A binder for this site has to cover oily side chains while accommodating the charged and polar groups around them, which are costly to strip of water. The target is a RelE/StbE family mRNA interferase, the toxin of a type II toxin-antitoxin system from the Parcubacteria group, and the binder is a nanobody. All structures here are computed models, and the outcomes are predicted from them rather than measured.

Target sequence: MGRLVSVIYTRKARKDLQKIDRTISKRIVETIKRYTEEDPLKNAKQLKEPFEGLYRYRIGDYRAIFGYNDSGKIIIITIITIKHRRKVYKN

Starting nanobody: QVQLVESGGGSVQAGGSLRLSCAASGYTDGILAMGWFRQAPGKEREGVAALIVATGNKYYADSVKGRFTVSLDNAKNTVYLQMNSLKPEDTALYYCAAYAVGEGGGGHYYEEIYWGQGTQVTVSA

Predicted complex (target, then binder):
């Protein structure tokens, strides 16, 4: 049974993209679309317990944090935030 | 910086109920998820329940499903854990945790888990 994949950007994620150079933000959105069309979790890293409902894509120097919901017939990918990873923070 | 303060712990007999609260303060704009962990003496810390802020999705450890409910009051930045039908094996120090992503002062990216100091729950047979 084929399953539909829907990608939703939160208001926070849209604001994050507006702060990023237009060419780079377009590339980020195109990369997310490609990842979700192939296999939404193939390029994702799942966060550890108890936050396993969150996932992260690595897109160049950026990280996209998203939620994943699989109801059996539809998969909903909710892009929550997109941040540059240039600065390193402890654990 | 995010600060988490738990409250509502205490002693109760088996079958009883308690409600834990965790109030978040500081730079709460970047909080993406909040949850509860617990640690009993001599055991590893384990996840109990979590809530994803943007979606409202909730997750529970198998041992507490049907007995515990996590919820969030966005206006107060407070997550709750309603614990019903308590058992002696629920005795533990309960910690609130928050997963945050954002830019701190000076434009620094961060991705961190913030922890509360814990609140004790003791369930007597």
């Amino acid at each position: 049974m084929g399953r539909l994949v829907s990608v939703i950007y939160t208001r926070k994620a849209r604001k994050d993209l507006q702060k990023i150079d237009r060419t780079i933000s377009k590339r980020i959105v195109e990369t997310i679309k490609r990842y979700t069309e192939e296999d939404p979790l193939k390029n994702a890293k799942q966060l550890k317990e108890p936050f396993e409902g969150l996932y992260r894509y690595r897109i160049g120097d950026y990280r996209a944090i998203f939620g994943y919901n699989d109801s059996g017939k539809i998969i909903i990918i909710t892009i929550i935030t997109i941040k540059h990873r240039r600065k390193v923070y402890k654990n | 910086q995010v600060q988490l303060v738990e409250s509502g712990g205490g002693s109760v007999q088996a079958g009883g109920s308690l409600r834990l609260s965790c109030a978040a303060s500081g730079y709460t704009d970047g909080i993406l998820a909040m949850g509860w962990f617990r640690q009993a003496p001599g055991k590893e810390r384990e996840g109990v329940a979590a809530l994803i802020v943007a979606t409202g999705n909730k997750y529970y450890a198998d041992s507490v499903k049907g007995r515990f409910t996590v919820s969030l009051d966005n206006a107060k930045n407070t997550v709750y854990l309603q614990m019903n039908s308590l058992k002696p094996e629920d005795t533990a120090l309960y910690y609130c945790a928050a997963y945050a992503v954002g830019e701190g002062g000076g434009g620094h990216y961060y991705e961190e888990i913030y922890w509360g100091q814990g609140t004790q729950v003791t369930v007597s047979a």

Numbering runs sequentially along each chain, without an antibody scheme. At the start, the nanobody uses its three binding loops, CDR1 to CDR3, and part of its framework. Its Ala33, Tyr99 and Ile113 gather around target Phe51, and its Glu111 forms a salt bridge with target Arg56. Each candidate is built from, and compared with, the best sequence so far, called the working design.

## Candidate 1: position 29

What follows from changing aspartate 29 to asparagine in CDR1?

Result: Predicted binding is essentially unchanged, and the starting design stays. The aspartate only grazes target Lys12, and the neutral asparagine has no lasting partner, so this charge appears to contribute little.

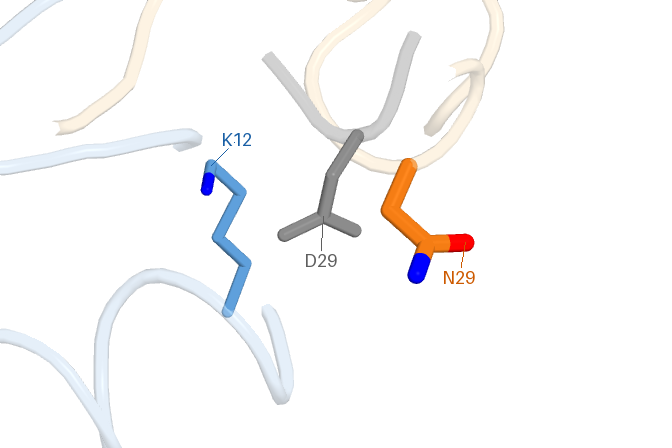
Aspartate 29 to asparagine near target Lys12, with the old side chain in gray, the new one in orange and the target in blue. Each close-up shows one of several predicted models, with close polar atoms joined by dashes; the description keeps to bonds found in a majority of the models.

## Candidate 2: positions 52 and 59

How does CDR2 respond to isoleucine 52 to threonine with tyrosine 59 to asparagine?

Result: Predicted binding is improved, and both substitutions enter the working design. Threonine rests against target Leu54, as isoleucine does. Where the tyrosine lies against target Gly53, asparagine instead hydrogen-bonds to target Glu52 and the backbone of Pro50. A small amide may suit this loop's polar groups, though this candidate alone cannot assign the credit.

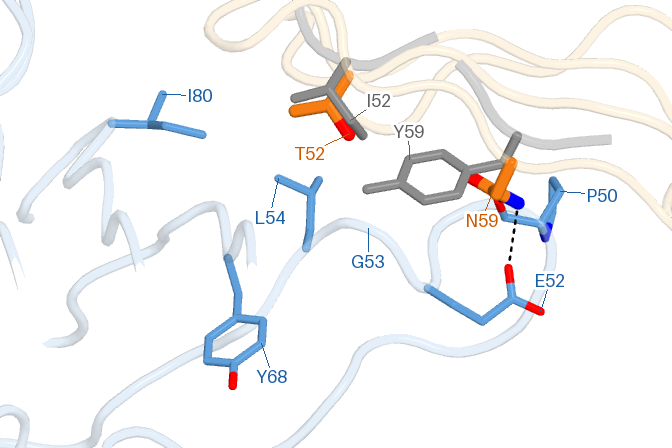
Isoleucine 52 to threonine and tyrosine 59 to asparagine, with target Pro50, Glu52, Gly53 and Leu54.

## Candidate 3: positions 98 and 109

What happens with alanine 98 to tyrosine and tyrosine 109 to tryptophan, both in CDR3?

Result: The candidate ranks far worse and is dropped. In the working design, Ala98 brushes target Phe51, while Tyr109 lies along target Lys83, His84 and Arg85. The variant cannot be placed reliably on the target, so crowding by the larger rings is only a possible explanation.

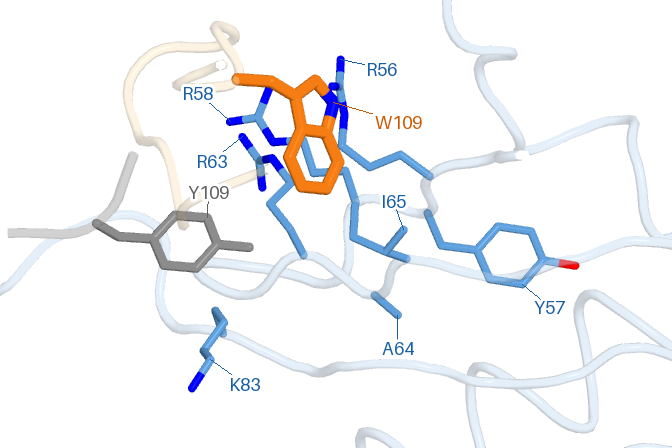
Tyrosine 109 to tryptophan, overlaid on the earlier design's pose, near target Arg56, Arg63, Ile65 and Lys83.

## Candidate 4: position 109

And tyrosine 109 to tryptophan by itself?

Result: It ranks about the same, so tyrosine remains. Tryptophan keeps the contacts with target Lys83, His84 and Arg85 and also reaches Arg86, while binder Asn57 loses its hydrogen bond to target Asn69. This tolerance suggests that the previous loss comes from tyrosine at 98, alone or in combination.

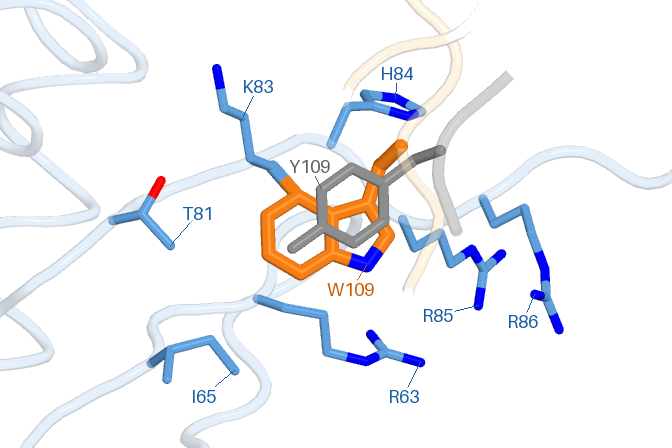
Tyrosine 109 to tryptophan beside target Lys83, His84, Arg85 and Arg86.

## Candidate 5: positions 98 and 99

How do the adjacent CDR3 substitutions alanine 98 to lysine and tyrosine 99 to serine fare?

Result: Predicted binding is sharply reduced, and neither is kept. Tyr99 normally sits against target Leu47, Phe51 and Leu54, with Ala98 at the fringe of Phe51. No dependable complex emerges for the variant. Removing the ring or adding a charge beside this hydrophobic patch could each be responsible.

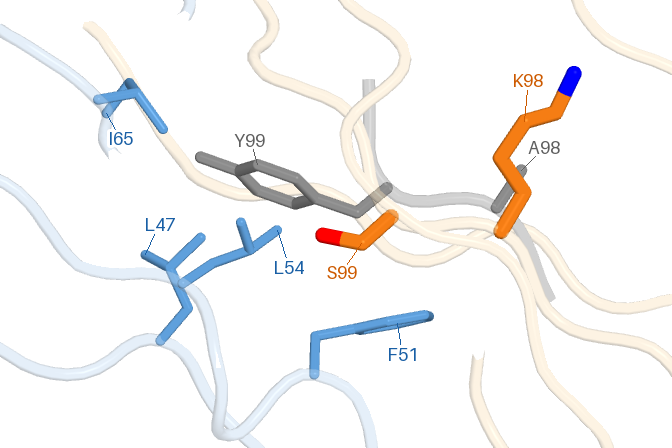
Alanine 98 to lysine and tyrosine 99 to serine, with target Leu47, Phe51, Leu54 and Ile65.

## Candidate 6: positions 33 and 34

What is the effect of alanine 33 to tryptophan plus methionine 34 to phenylalanine in CDR1?

Result: The pair is computed to be highly unfavorable and is discarded. Ala33 sits directly against target Phe51, which Met34 only skims. The new contacts are uncertain, but the rings may overfill the space or distort the loop.

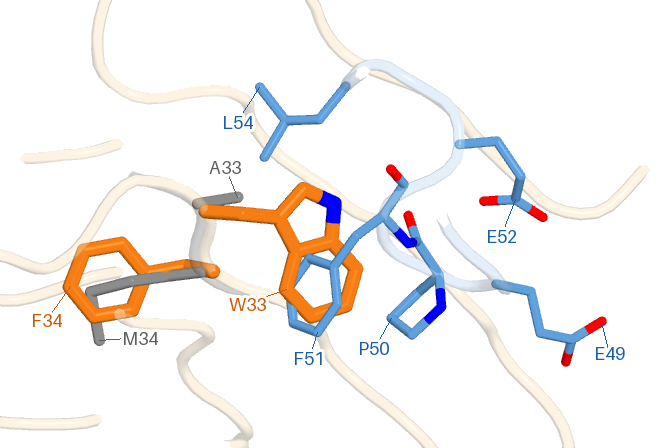
Alanine 33 to tryptophan and methionine 34 to phenylalanine, superimposed on the earlier pose by target Pro50, Phe51 and Leu54.

## Candidate 7: position 107

What does glycine 107 to aspartate do in CDR3?

Result: It is predicted to impair binding severely, so glycine stays. Gly107 has no persistent target partner and the variant has no trustworthy placement, so contacts do not explain the loss. The loop may need a backbone shape that glycine adopts most easily.

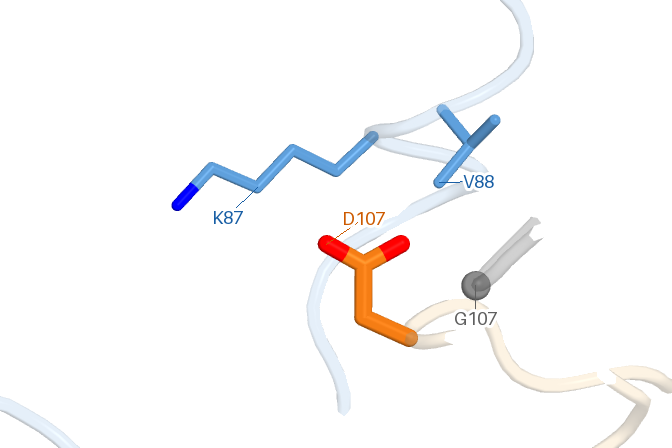
Glycine 107 to aspartate near target Lys87 and Val88.

## Candidate 8: position 32

How does leucine 32 to isoleucine, an exchange of isomers in CDR1, compare?

Result: It ranks worse, and leucine is retained. Both side chains meet target Ile65 and Ile80, but isoleucine branches closer to the backbone and may fit less comfortably. The hydrogen bond from binder Asn57 to target Asn69 also disappears, although candidate 4 loses it without a net penalty.

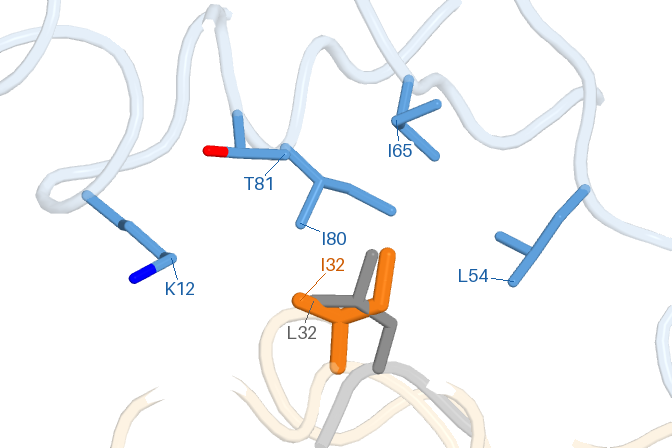
Leucine 32 to isoleucine among target Leu54, Ile65 and Ile80.

## Candidate 9: position 52

What if CDR2 regains an original residue through threonine 52 to isoleucine?

Result: Predicted binding is about level, and the working design keeps threonine. Either residue touches target Leu54, with isoleucine also reaching Gly53. Because the reversal matters so little, the gain in candidate 2 most likely belongs to binder Asn59.

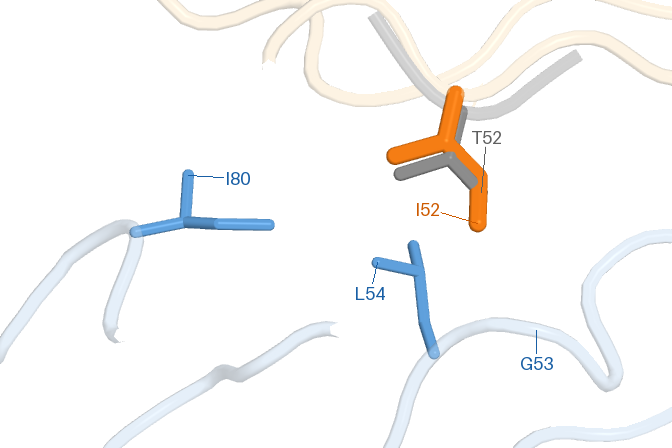
Threonine 52 to isoleucine next to target Gly53, Leu54 and Ile80.

## Candidate 10: positions 35 and 57

What comes of pairing glycine 35 to aspartate in CDR1 with asparagine 57 to leucine in CDR2?

Result: Predicted binding is greatly reduced, and the pair is set aside. Beforehand, Gly35 lightly touches target Phe51 and Asn57 hydrogen-bonds to target Asn69; afterward, the binding geometry is unresolved. Aspartate may bury a charge near the ring, and a leucine side chain cannot hydrogen-bond, so either could contribute.

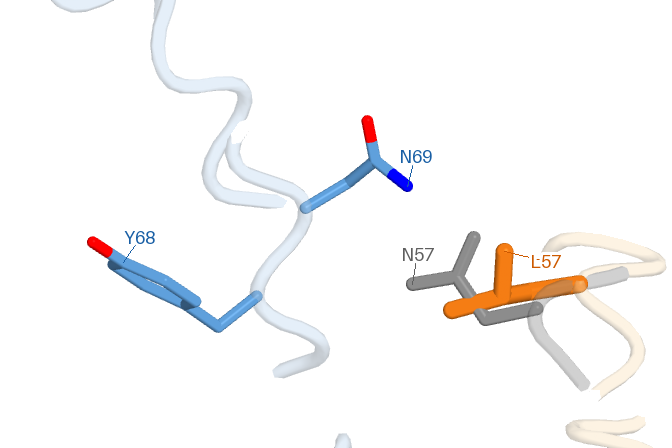
Asparagine 57 to leucine beside target Tyr68 and Asn69.

## Candidate 11: positions 53 and 108

Where does valine 53 to isoleucine in CDR2, together with histidine 108 to glycine in CDR3, leave the design?

Result: The candidate ranks better and becomes the working design. Neither position holds a steady contact with the target just before or after the change, so the contacts offer no explanation. Altered internal packing or a freer CDR3 is conceivable, but the two substitutions cannot be separated.

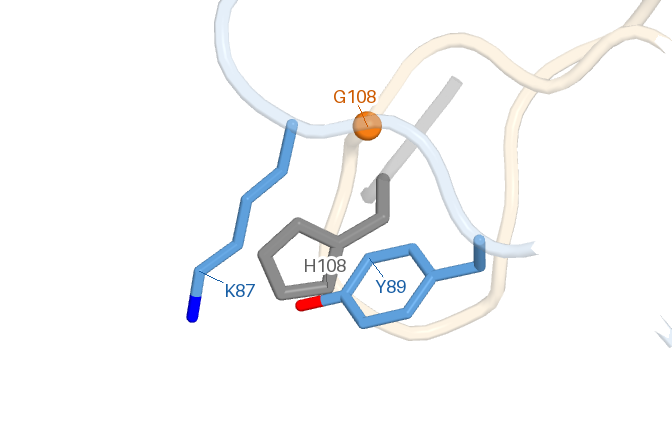
Histidine 108 to glycine near target Lys87 and Tyr89.

## Candidate 12: positions 33 and 99

What about alanine 33 to proline in CDR1 and tyrosine 99 to glutamate in CDR3?

Result: Together they are predicted to impair binding heavily, and neither carries forward. Both original residues touch target Phe51, and Tyr99 also covers Leu47 and Leu54. The model finds no convincing arrangement for the variant. Proline may strain the backbone, while a carboxylate is probably a poor partner for these nonpolar groups.

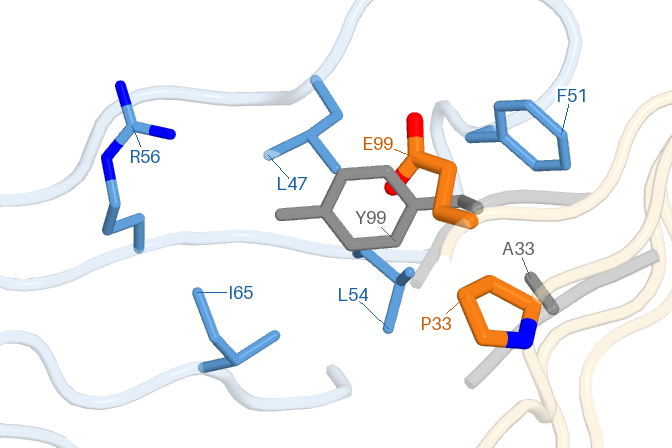
Alanine 33 to proline and tyrosine 99 to glutamate, placed on the earlier pose with target Leu47, Phe51 and Leu54.

## Candidate 13: position 114

How does the design take tyrosine 114 to serine at the end of CDR3?

Result: The substitution is computed to be unfavorable, so tyrosine stays. Neither residue engages the target consistently, leaving the cause open. The ring may help support the loop from within the nanobody.

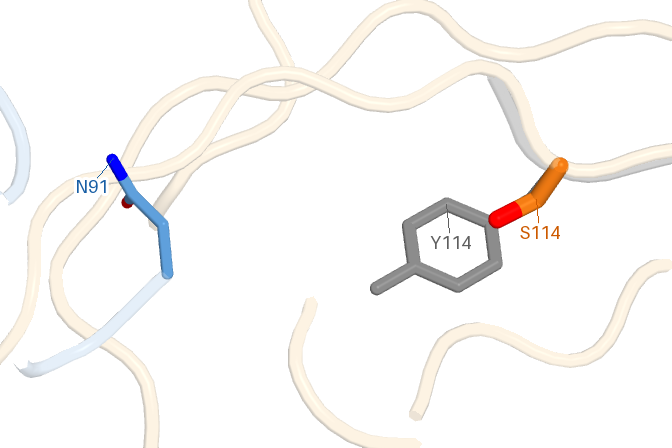
Tyrosine 114 to serine, shown with target Asn91.

## Candidate 14: position 57

What follows from asparagine 57 to arginine in CDR2?

Result: This is predicted to improve binding, and arginine joins the working design. In place of the hydrogen bond to target Asn69, it lies against target Gly53 and hydrogen-bonds to Tyr55 and the backbone of Tyr68. Its length and multiple donor groups probably let it combine packing with polar contacts. Elsewhere, binder Phe37 gains contact with target Phe51, and binder Thr55 shifts from target Thr78 to Gly67.

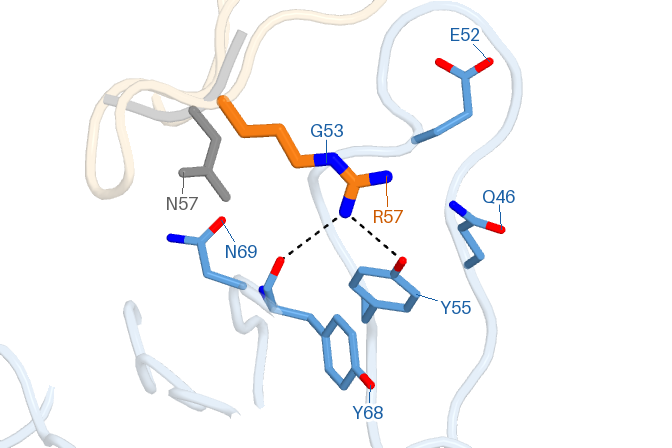
Asparagine 57 to arginine among target Gly53, Tyr55, Tyr68 and Asn69.

## Candidate 15: positions 33 and 99

How do alanine 33 to leucine in CDR1 and tyrosine 99 to tryptophan in CDR3 perform together?

Result: They rank far worse and are not adopted. The original pair fits against the target patch around Phe51, whereas the variant has no well-defined bound position. Both replacements are hydrophobic but larger, which suggests a size limit at one or both positions.

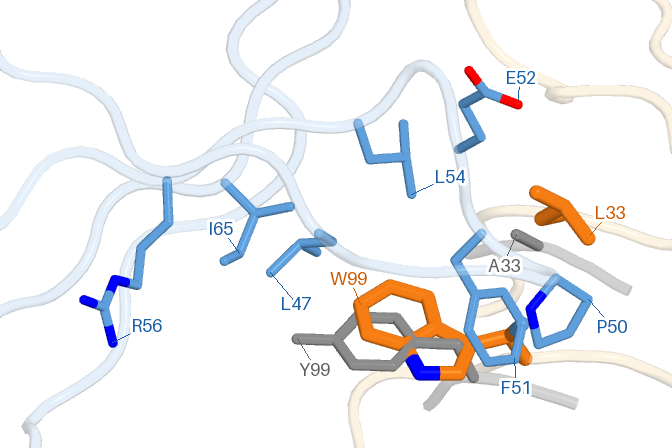
Alanine 33 to leucine and tyrosine 99 to tryptophan around target Leu47, Pro50, Phe51 and Leu54.

## Candidate 16: positions 99 and 104

What is the effect of tyrosine 99 to phenylalanine with glycine 104 to serine in CDR3?

Result: Predicted binding is reduced, and the working design stands. Phenylalanine preserves the contacts with target Leu47, Phe51 and Leu54, and position 104 has no regular partner either way. The contacts therefore leave the loss unexplained; the missing hydroxyl or a less flexible loop could account for it.

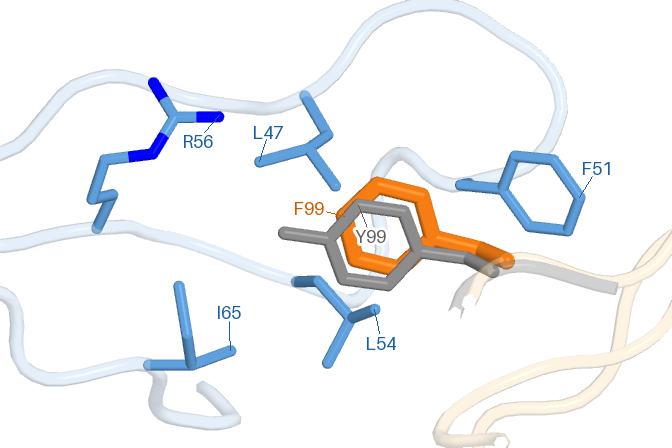
Tyrosine 99 to phenylalanine with target Leu47, Phe51 and Leu54.

## What does this target want from a binder?

The best design overall is candidate 14, which ranks far better than the start, with a moderately confident predicted interface. It carries isoleucine 52 to threonine, valine 53 to isoleucine, asparagine 57 to arginine, tyrosine 59 to asparagine and histidine 108 to glycine.

Final nanobody: QVQLVESGGGSVQAGGSLRLSCAASGYTDGILAMGWFRQAPGKEREGVAALTIATGRKNYADSVKGRFTVSLDNAKNTVYLQMNSLKPEDTALYYCAAYAVGEGGGGGYYEEIYWGQGTQVTVSA

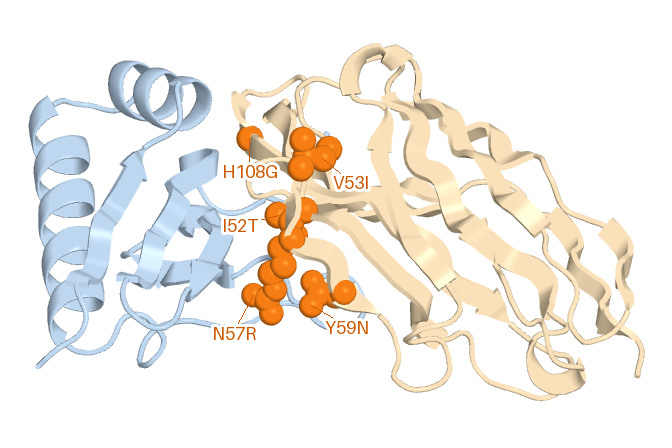
The whole final complex, with the target in pale blue, the binder in pale orange and side chains that differ from the start as orange spheres.

The predictions favor a closely fitted hydrophobic center. Binder Ala33, Phe37, Ala50, Tyr99 and Ile113 surround target Phe51, and binder Leu32, preferred over isoleucine, meets target Leu54, Ile65 and Ile80.

Around that center, they favor polar side chains in CDR2: a long hydrogen-bond donor, arginine, at 57 and a compact amide at 59, which in the final model rests on target Glu52 and bonds to the backbone of Gly53. On the basic side of the site, binder Glu103 and Glu111 form salt bridges with target Lys83 and Arg56, respectively, though no candidate tests them. Either tyrosine or tryptophan serves at binder position 109.

The predictions disfavor combinations that put extra bulk or charge near target Phe51 or replace binder Tyr99, although that evidence comes from paired substitutions. They also favor keeping binder Gly107 and Tyr114, whose replacement is costly even though neither steadily touches the target.